# Editing a nanobody against an Alveolata dynein light chain

Target, a dynein light chain from Alveolata: MFAKRGRFECQGVISLFKNERRSFCEVAQFIKKEFDKAFQGAWHVFVGKHFGAWVTYEAHKLVYFHIGQAGFLIYKHG

Starting nanobody, numbered sequentially along the chain: QVQLVESGGGSVQAGGSLRLSCAASGKTSSIAIMGWFRQAPGKEREGVAALFVRSGVAYYADSVKGRFTVSLDNAKNTVYLQMNSLKPEDTALYYCAAVAVLRDSSGRQSPDEYWGQGTQVTVSA

Predicted complex (target, then binder):
């Protein structure tokens, strides 16, 4: 059991008025929760301007796209 | 299993507006994300906007924020990109894209990408 229990949570900072409003972590959490609910299974989401990722070749299909400079990596595993 | 057809492109002068449409057909209930991408000559394709279909939450590139709005008409399975205050640098071939979660050949659900053929937007100075 390597992973930390309870998974980290974004600081649920719908704080104050931030015009773009959501941190990348909040966006990732939102996407994951909606995908888990809508499509069942364990979904994983990375959102950020600069990240590297290395996943196994047996991982199920994934999508990766950018909107502006923000990258969105979404895939099902488990 | 999902088909996307863009329309609404054309030529307009700077400061003008256009509305692009992307009609989805096939297994449209499986679509989770609809997005707009563009590619100008000699440049890499860039994402402009994405809409998370079930929540209606949208995310925009900084270069278009405040000028472009993505929206969805659920009854028509059509996503729109309203483009206001257009600039010459918005000139590009605009593609609609979707992420749909469908069963693969092994019966497992997994995300797949679907793309339209694109619609040209030309903004003259």
């Amino acid at each position: 059991m390597f992973a930390k229990r309870g998974r980290f949570e974004c600081q649920g900072v719908i704080s104050l008025f931030k015009n773009e409003r959501r941190s990348f972590c909040e966006v990732a959490q939102f996407i994951k929760k909606e995908f888990d609910k809508a499509f069942q299974g364990a979904w994983h989401v990375f959102v950020g301007k600069h990240f590297g990722a290395w996943v196994t070749y047996e991982a199920h299909k994934l999508v990766y796209f950018h909107i502006g400079q923000a990258g969105f990596l979404i895939y099902k595993h488990g | 299993q999902v088909q996307l057809v863009e329309s609404g492109g054309g030529s307009v002068q700077a400061g003008g507006s256009l509305r692009l449409s992307c009609a989805a057909s096939g297994k449209t209930s499986s679509i989770a994300i609809m997005g707009w991408f563009r590619q100008a000559p000699g440049k890499e394709r860039e994402g402009v906007a994405a809409l998370f279909v079930r929540s209606g939450v949208a995310y925009y590139a900084d270069s278009v924020k405040g000028r472009f709005t993505v929206s969805l008409d659920n009854a028509k399975n059509t996503v729109y990109l309203q483009m206001n205050s257009l600039k010459p640098e918005d000139t590009a071939l605009y593609y609609c894209a979707a992420v749909a979660v469908l069963r693969d050949s092994s019966g497992r659900q997994s995300p797949d990408e679907y793309w339209g053929q694109g619609t040209q937007v030309t903004v003259s100075a």

All structures and binding outcomes described here were computed, and none was measured.

## Y59M

The Y59M variant showed poorer predicted binding than the starting design. In CDR2, Tyr59 had rested against the target's Ile67, Ala70 and Phe72. The methionine variant could not be placed reliably, so its contacts offered no explanation.

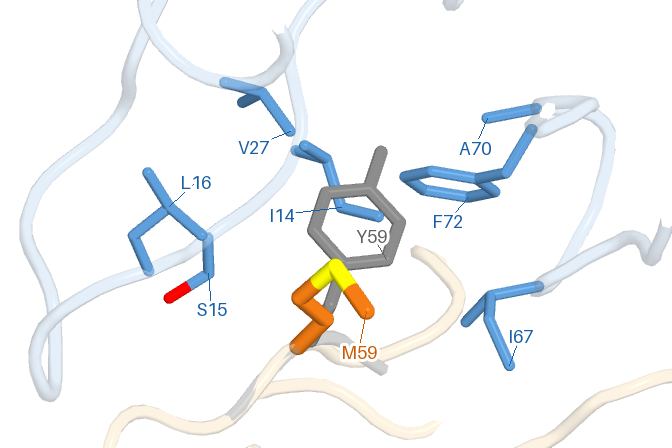
Y59M, with the old side chain gray, the new one orange and target residues blue, including Ile67, Ala70 and Phe72. Only one of the repeated predictions is pictured each time, with dashes for its possible hydrogen bonds; the description keeps to bonds found in a majority of the models.

## Y59V

Compared with the current lead, still the starting design, Y59V was predicted to preserve affinity. Valine kept target Ile67 and Phe72 but lost Ala70. The pose shifted and binder Arg54 gained a backbone hydrogen bond to target Glu34, perhaps compensating. The edit was not kept.

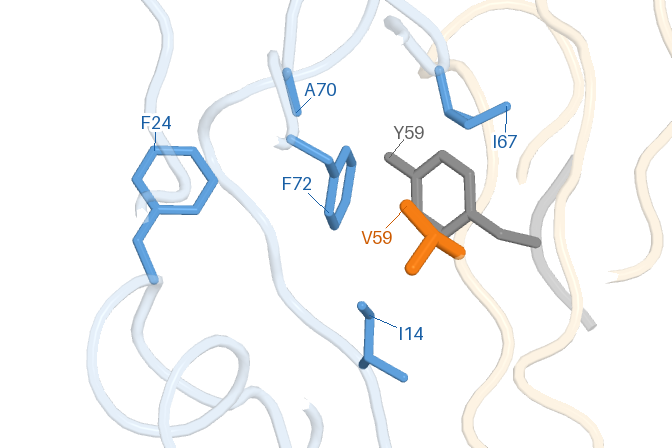
Y59V beside target Ile67, Ala70 and Phe72.

## V99I and Q109P

Together, V99I and Q109P matched the current lead in predicted binding and were set aside. In CDR3, the larger Ile99 reached target Phe65 as well as Val63. Pro109 traded a backbone hydrogen bond to target Lys76 for one to Lys61, while still touching Lys76. Target Lys61 also gained a salt bridge with binder Asp104, possibly offset by the approach of binder Arg108.

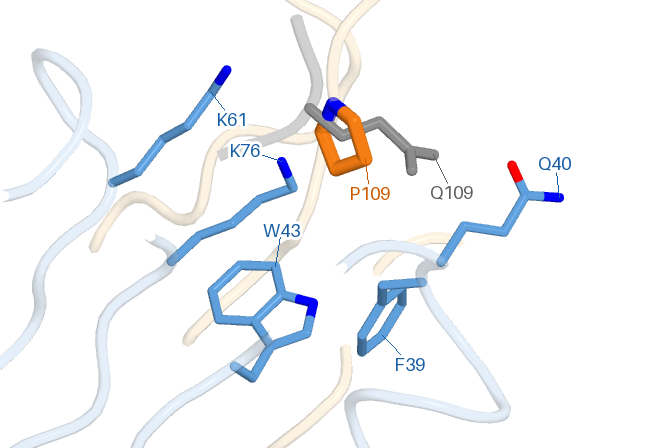
Q109P near target Trp43, Lys61 and Lys76.

## R54L

Modelled binding after R54L was about unchanged, and arginine stayed. This CDR2 residue had lain against target Ala38 and Phe39. Leucine kept Ala38, lost Phe39 and met Glu34 through packing and a backbone hydrogen bond, suggesting that the positive charge was dispensable.

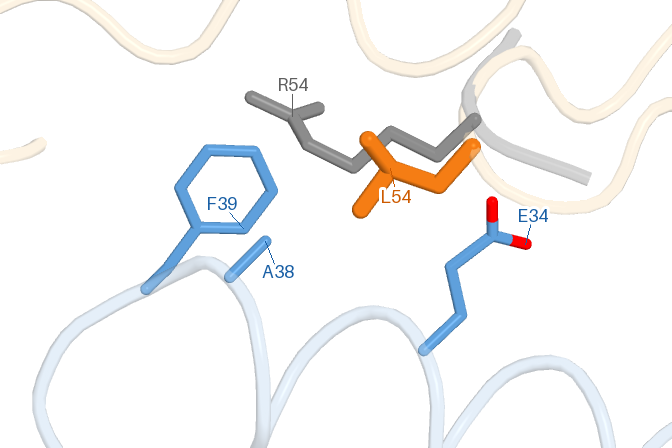
R54L with target Glu34, Ala38 and Phe39.

## Y59F

In the model, Y59F left the binder about as sticky as before, and it was not adopted. Without the hydroxyl, the ring kept target Ile67 and Phe72, left Ala70 and reached Ile14, Leu16 and Val27. These extra nonpolar neighbours brought no evident benefit.

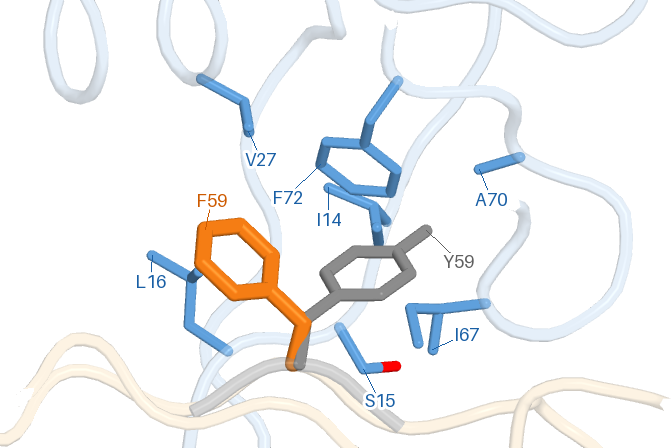
Y59F among target Ile14, Leu16, Val27, Ile67 and Phe72.

## A32K and Y59R

The variant with A32K and Y59R showed far poorer predicted binding and had no dependable docked structure. Ala32 in CDR1 had touched target Phe35 and Phe39, and binder Tyr59 also had nonpolar partners. Burying a charge at either site could be costly, but the two effects could not be separated.

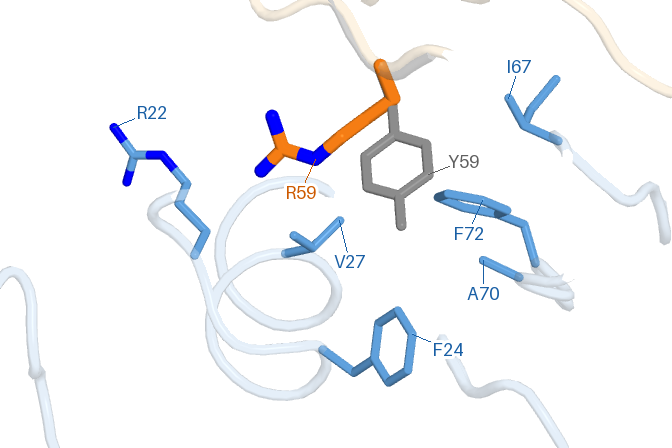
Y59R laid onto the earlier design's pose, near target Ile67, Ala70 and Phe72.

## P111L

P111L was predicted to enhance affinity, and this variant became the current lead. Like proline, the CDR3 leucine sat against target Trp43, Lys61 and Val63, but it added a backbone-to-backbone hydrogen bond with target His60. Proline has no amide hydrogen and restricts the main chain, so the gain plausibly came from freeing the backbone to pair.

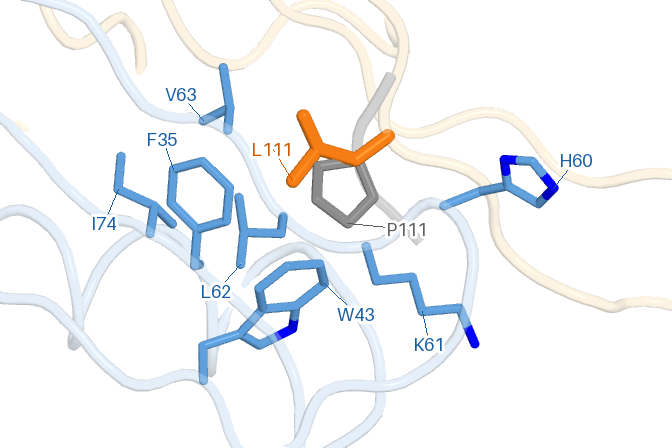
P111L with target Trp43, His60, Lys61 and Val63.

## R108Q

R108Q stood level with the current lead in the predictions and was not retained. Arg108 in CDR3 had no persistent partner at this stage, and glutamine only grazed target Lys61, so little changed at the interface.

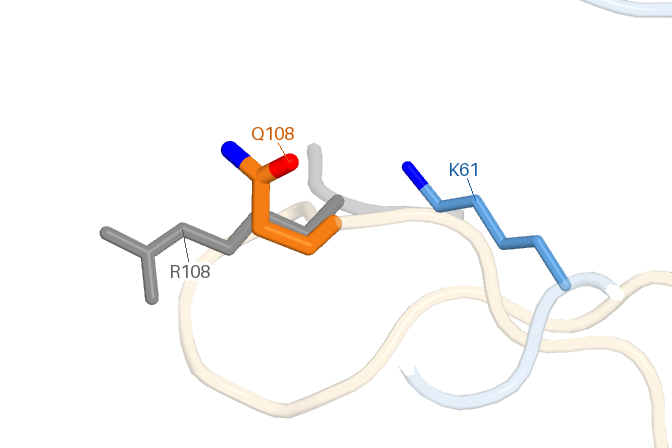
R108Q near target Lys61.

## L111V

Computed binding after L111V was essentially unchanged, and leucine stayed. Valine preserved the packing against target Trp43, Lys61 and Val63 and the backbone bond with His60. That supported the idea that the main chain mattered more here than leucine's exact shape.

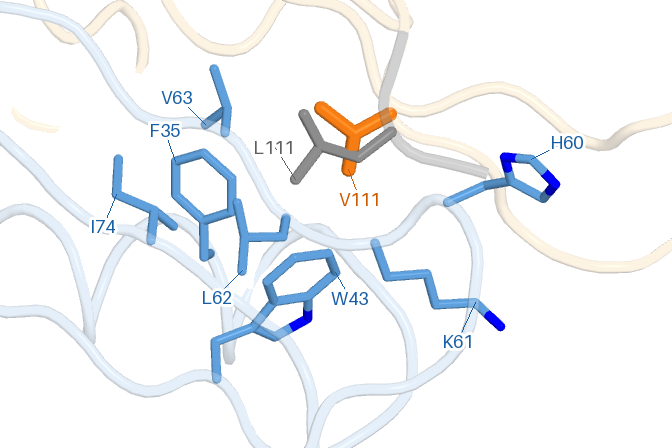
L111V with target Trp43, His60, Lys61 and Val63.

## V101L

V101L made the binder stickier in the model and joined P111L in the current lead. Just before this edit, Val101 in CDR3 contacted only target Phe39, whereas leucine reached Trp43 too, probably filling that aromatic surface better. Elsewhere, binder Arg108 gained a hydrogen bond to target His60, and binder Leu111 reached target Phe35.

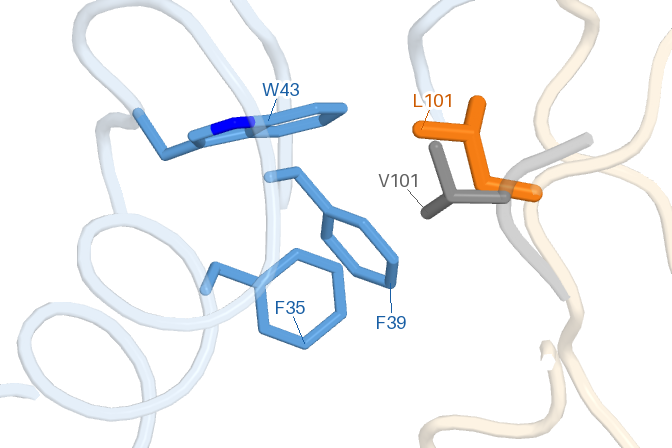
V101L against target Phe35, Phe39 and Trp43.

## A50Y

The A50Y variant showed much poorer predicted binding. Ala50 in CDR2 had touched target Ile67, and tyrosine added Phe65. However, binder Phe52 lost target Phe72, and binder Tyr59 moved from target Phe24 and Ile67 toward Leu16 and Val27. The bulky ring seemed to displace its neighbours.

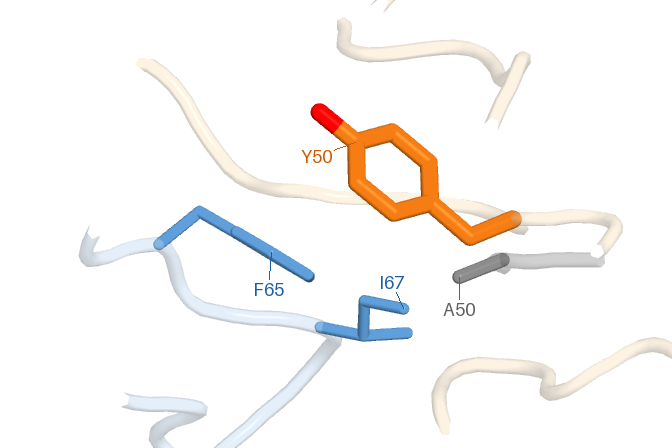
A50Y beside target Phe65 and Ile67.

## A32R and S110Y

Relative to the current lead, A32R with S110Y was predicted to reduce affinity sharply. Arg32 kept target Phe35 but lost Phe39, while Tyr110 in CDR3, like serine, only skimmed the target. Binder Arg54 lost target Ala38, and binder Arg108 lost its bond to target His60. A long, charged residue on an aromatic patch was a plausible cause, although neither edit was tested alone.

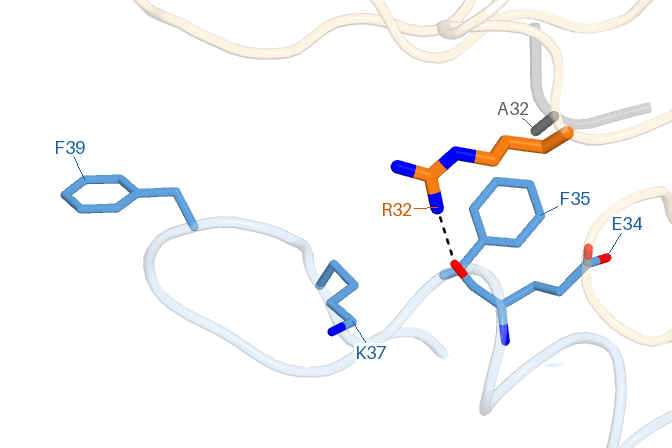
A32R near target Glu34, Phe35, Lys37 and Phe39.

## S55D

S55D fell far below the current lead in predicted binding. Ser55 in CDR2 had hydrogen-bonded to Glu34 on a target helix. Aspartate lost that bond and put a negative charge beside the glutamate. The likely repulsion, with losses that included the salt bridge from binder Asp62 to target Lys49, apparently outweighed a new bridge from binder Arg54 to Glu34.

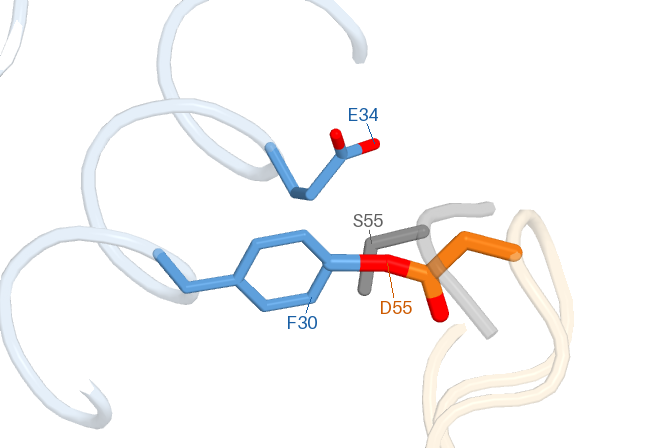
S55D with target Phe30 and Glu34.

## S55E and R108T

Modelled binding after S55E and R108T was greatly reduced. Glu55 lay against target Phe30 and Glu34, again replacing a hydrogen bond with like charges, while Thr108 gave up arginine's hold on target His60. The result echoed S55D, but either edit could have contributed.

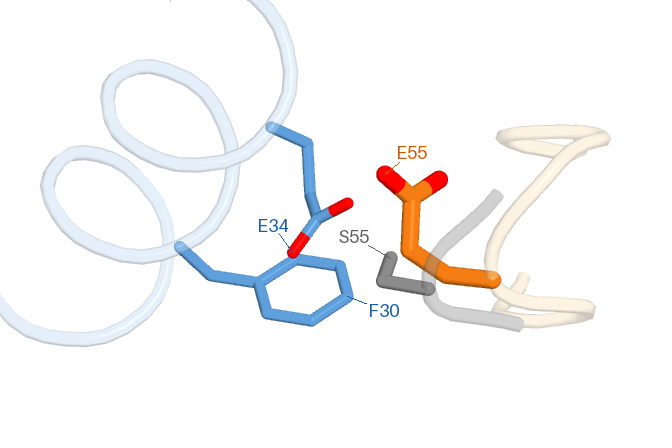
S55E with target Phe30 and Glu34.

## V53T and L101F

V53T with L101F left the binder's predicted grip about the same, and neither was carried forward. Thr53 in CDR2 just brushed target Glu34, where valine had made no lasting contact. Phe101 kept target Phe39 and Trp43 and added Lys61, while binder Asp62 lost its bridge to target Lys49.

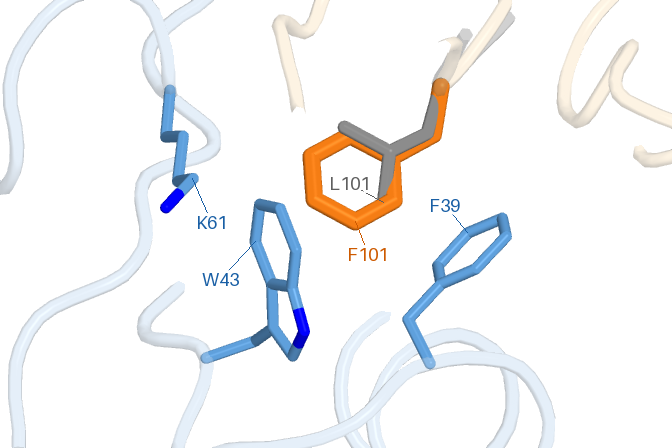
L101F against target Phe39, Trp43 and Lys61.

## F52L and E113K

The variant with F52L and E113K showed better predicted binding and became the current lead. In CDR2, Phe52 had touched target Ile31 and Phe72, whereas leucine settled along the helix at Phe30, Ile31 and Glu34. In CDR3, Lys113 kept target Val63 and added a hydrogen bond to the backbone of Tyr64, which lysine's amine can donate and a carboxylate cannot. Binder Phe37 and Val99 also picked up target Phe65, with Val99 leaving Val63. Neither edit could be credited alone.

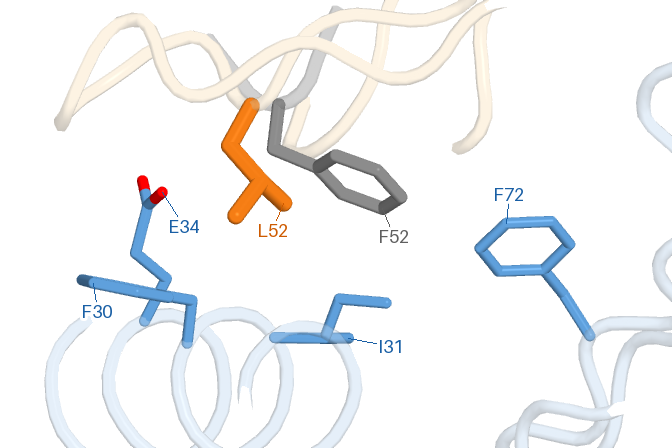
F52L among target Phe30, Ile31, Glu34 and Phe72.

## Y59M on the current lead

This time, Y59M was predicted to preserve affinity, and tyrosine stayed. Methionine kept target Phe72 and exchanged Phe24, Ile67 and Ala70 for Val27. The same edit had hurt the starting design, so the intervening changes may have made the pose less sensitive to this position.

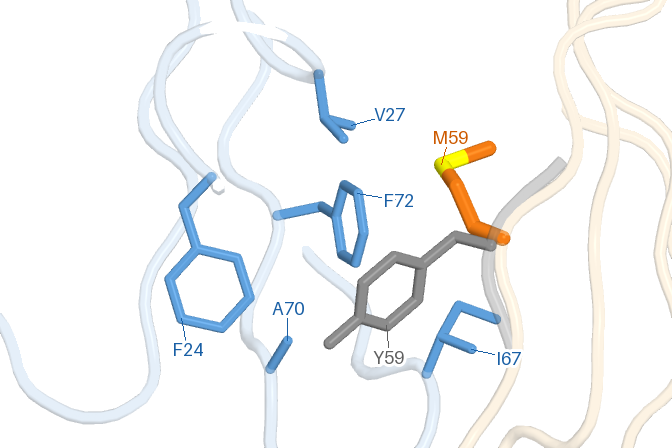
Y59M among target Phe24, Val27, Ile67, Ala70 and Phe72.

## L111F

L111F trailed the current lead by a wide margin in predicted binding. Phenylalanine kept the backbone bond with target His60 and most of the packing, swapping Leu62 for Ile74, but binder Leu101 lost target Trp43. The ring may have crowded a site that had accommodated leucine and valine.

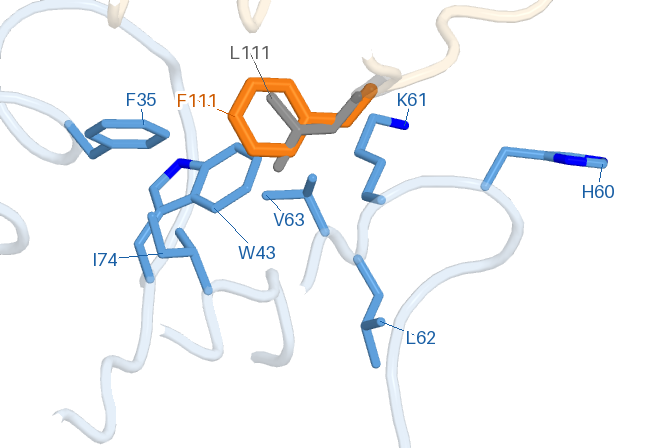
L111F with target Phe35, Trp43, His60, Leu62 and Ile74.

## I33L

Computed binding after I33L was about unchanged, and the edit was left out. Both isomers rested on target Phe35 and Phe65 from CDR1. Binder Val99 lost its contact with Phe65 at no apparent cost.

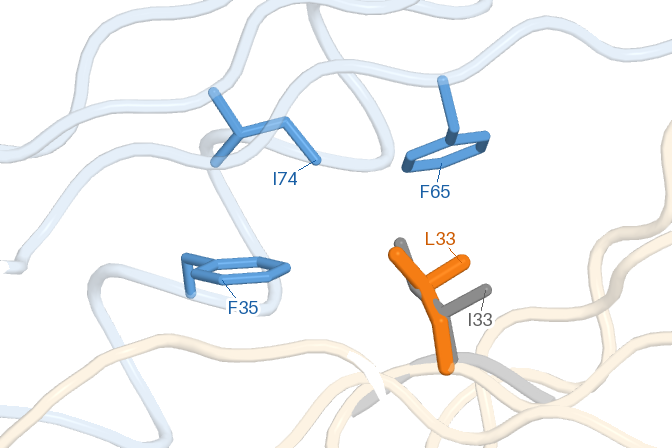
I33L beside target Phe35, Phe65 and Ile74.

## The final design and what the target wants

The best design carried F52L, V101L, P111L and E113K. It was predicted to bind far better than the start, with a confidently modelled interface.

Final sequence: QVQLVESGGGSVQAGGSLRLSCAASGKTSSIAIMGWFRQAPGKEREGVAALLVRSGVAYYADSVKGRFTVSLDNAKNTVYLQMNSLKPEDTALYYCAAVALLRDSSGRQSLDKYWGQGTQVTVSA

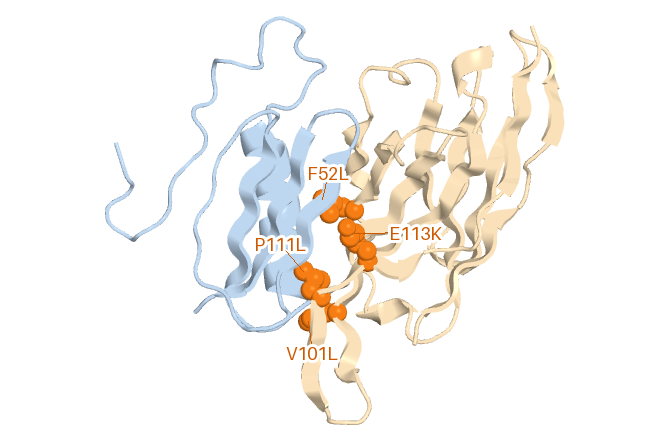
The whole final complex, with the target pale blue, the binder pale orange and side chains that differ from the start as orange spheres.

The predictions favored a largely nonpolar binding face, sized to fit the target's aromatic surface. In CDR3, that meant leucine or valine at binder position 111, with a backbone free to pair with target His60, and leucine at 101 to span target Phe39 and Trp43. Binder Leu52 along the target helix and Lys113 at the target strand were favored as a pair.

Around these, the models preferred small residues at binder position 50 and probably 32, and a neutral hydrogen-bond donor such as serine at 55, facing target Glu34. Position 33 accepted isoleucine or leucine. Position 59 accepted tyrosine, phenylalanine or valine, but methionine only in the later background.

The predictions argued against an acid at 55, aromatic bulk at 50 or 111, and proline at 111. Positive charges at 32 and 59 also looked unfavorable, though that evidence came only from paired edits. Extra contacts alone were a poor guide, especially when a larger side chain cost its neighbours their own packing.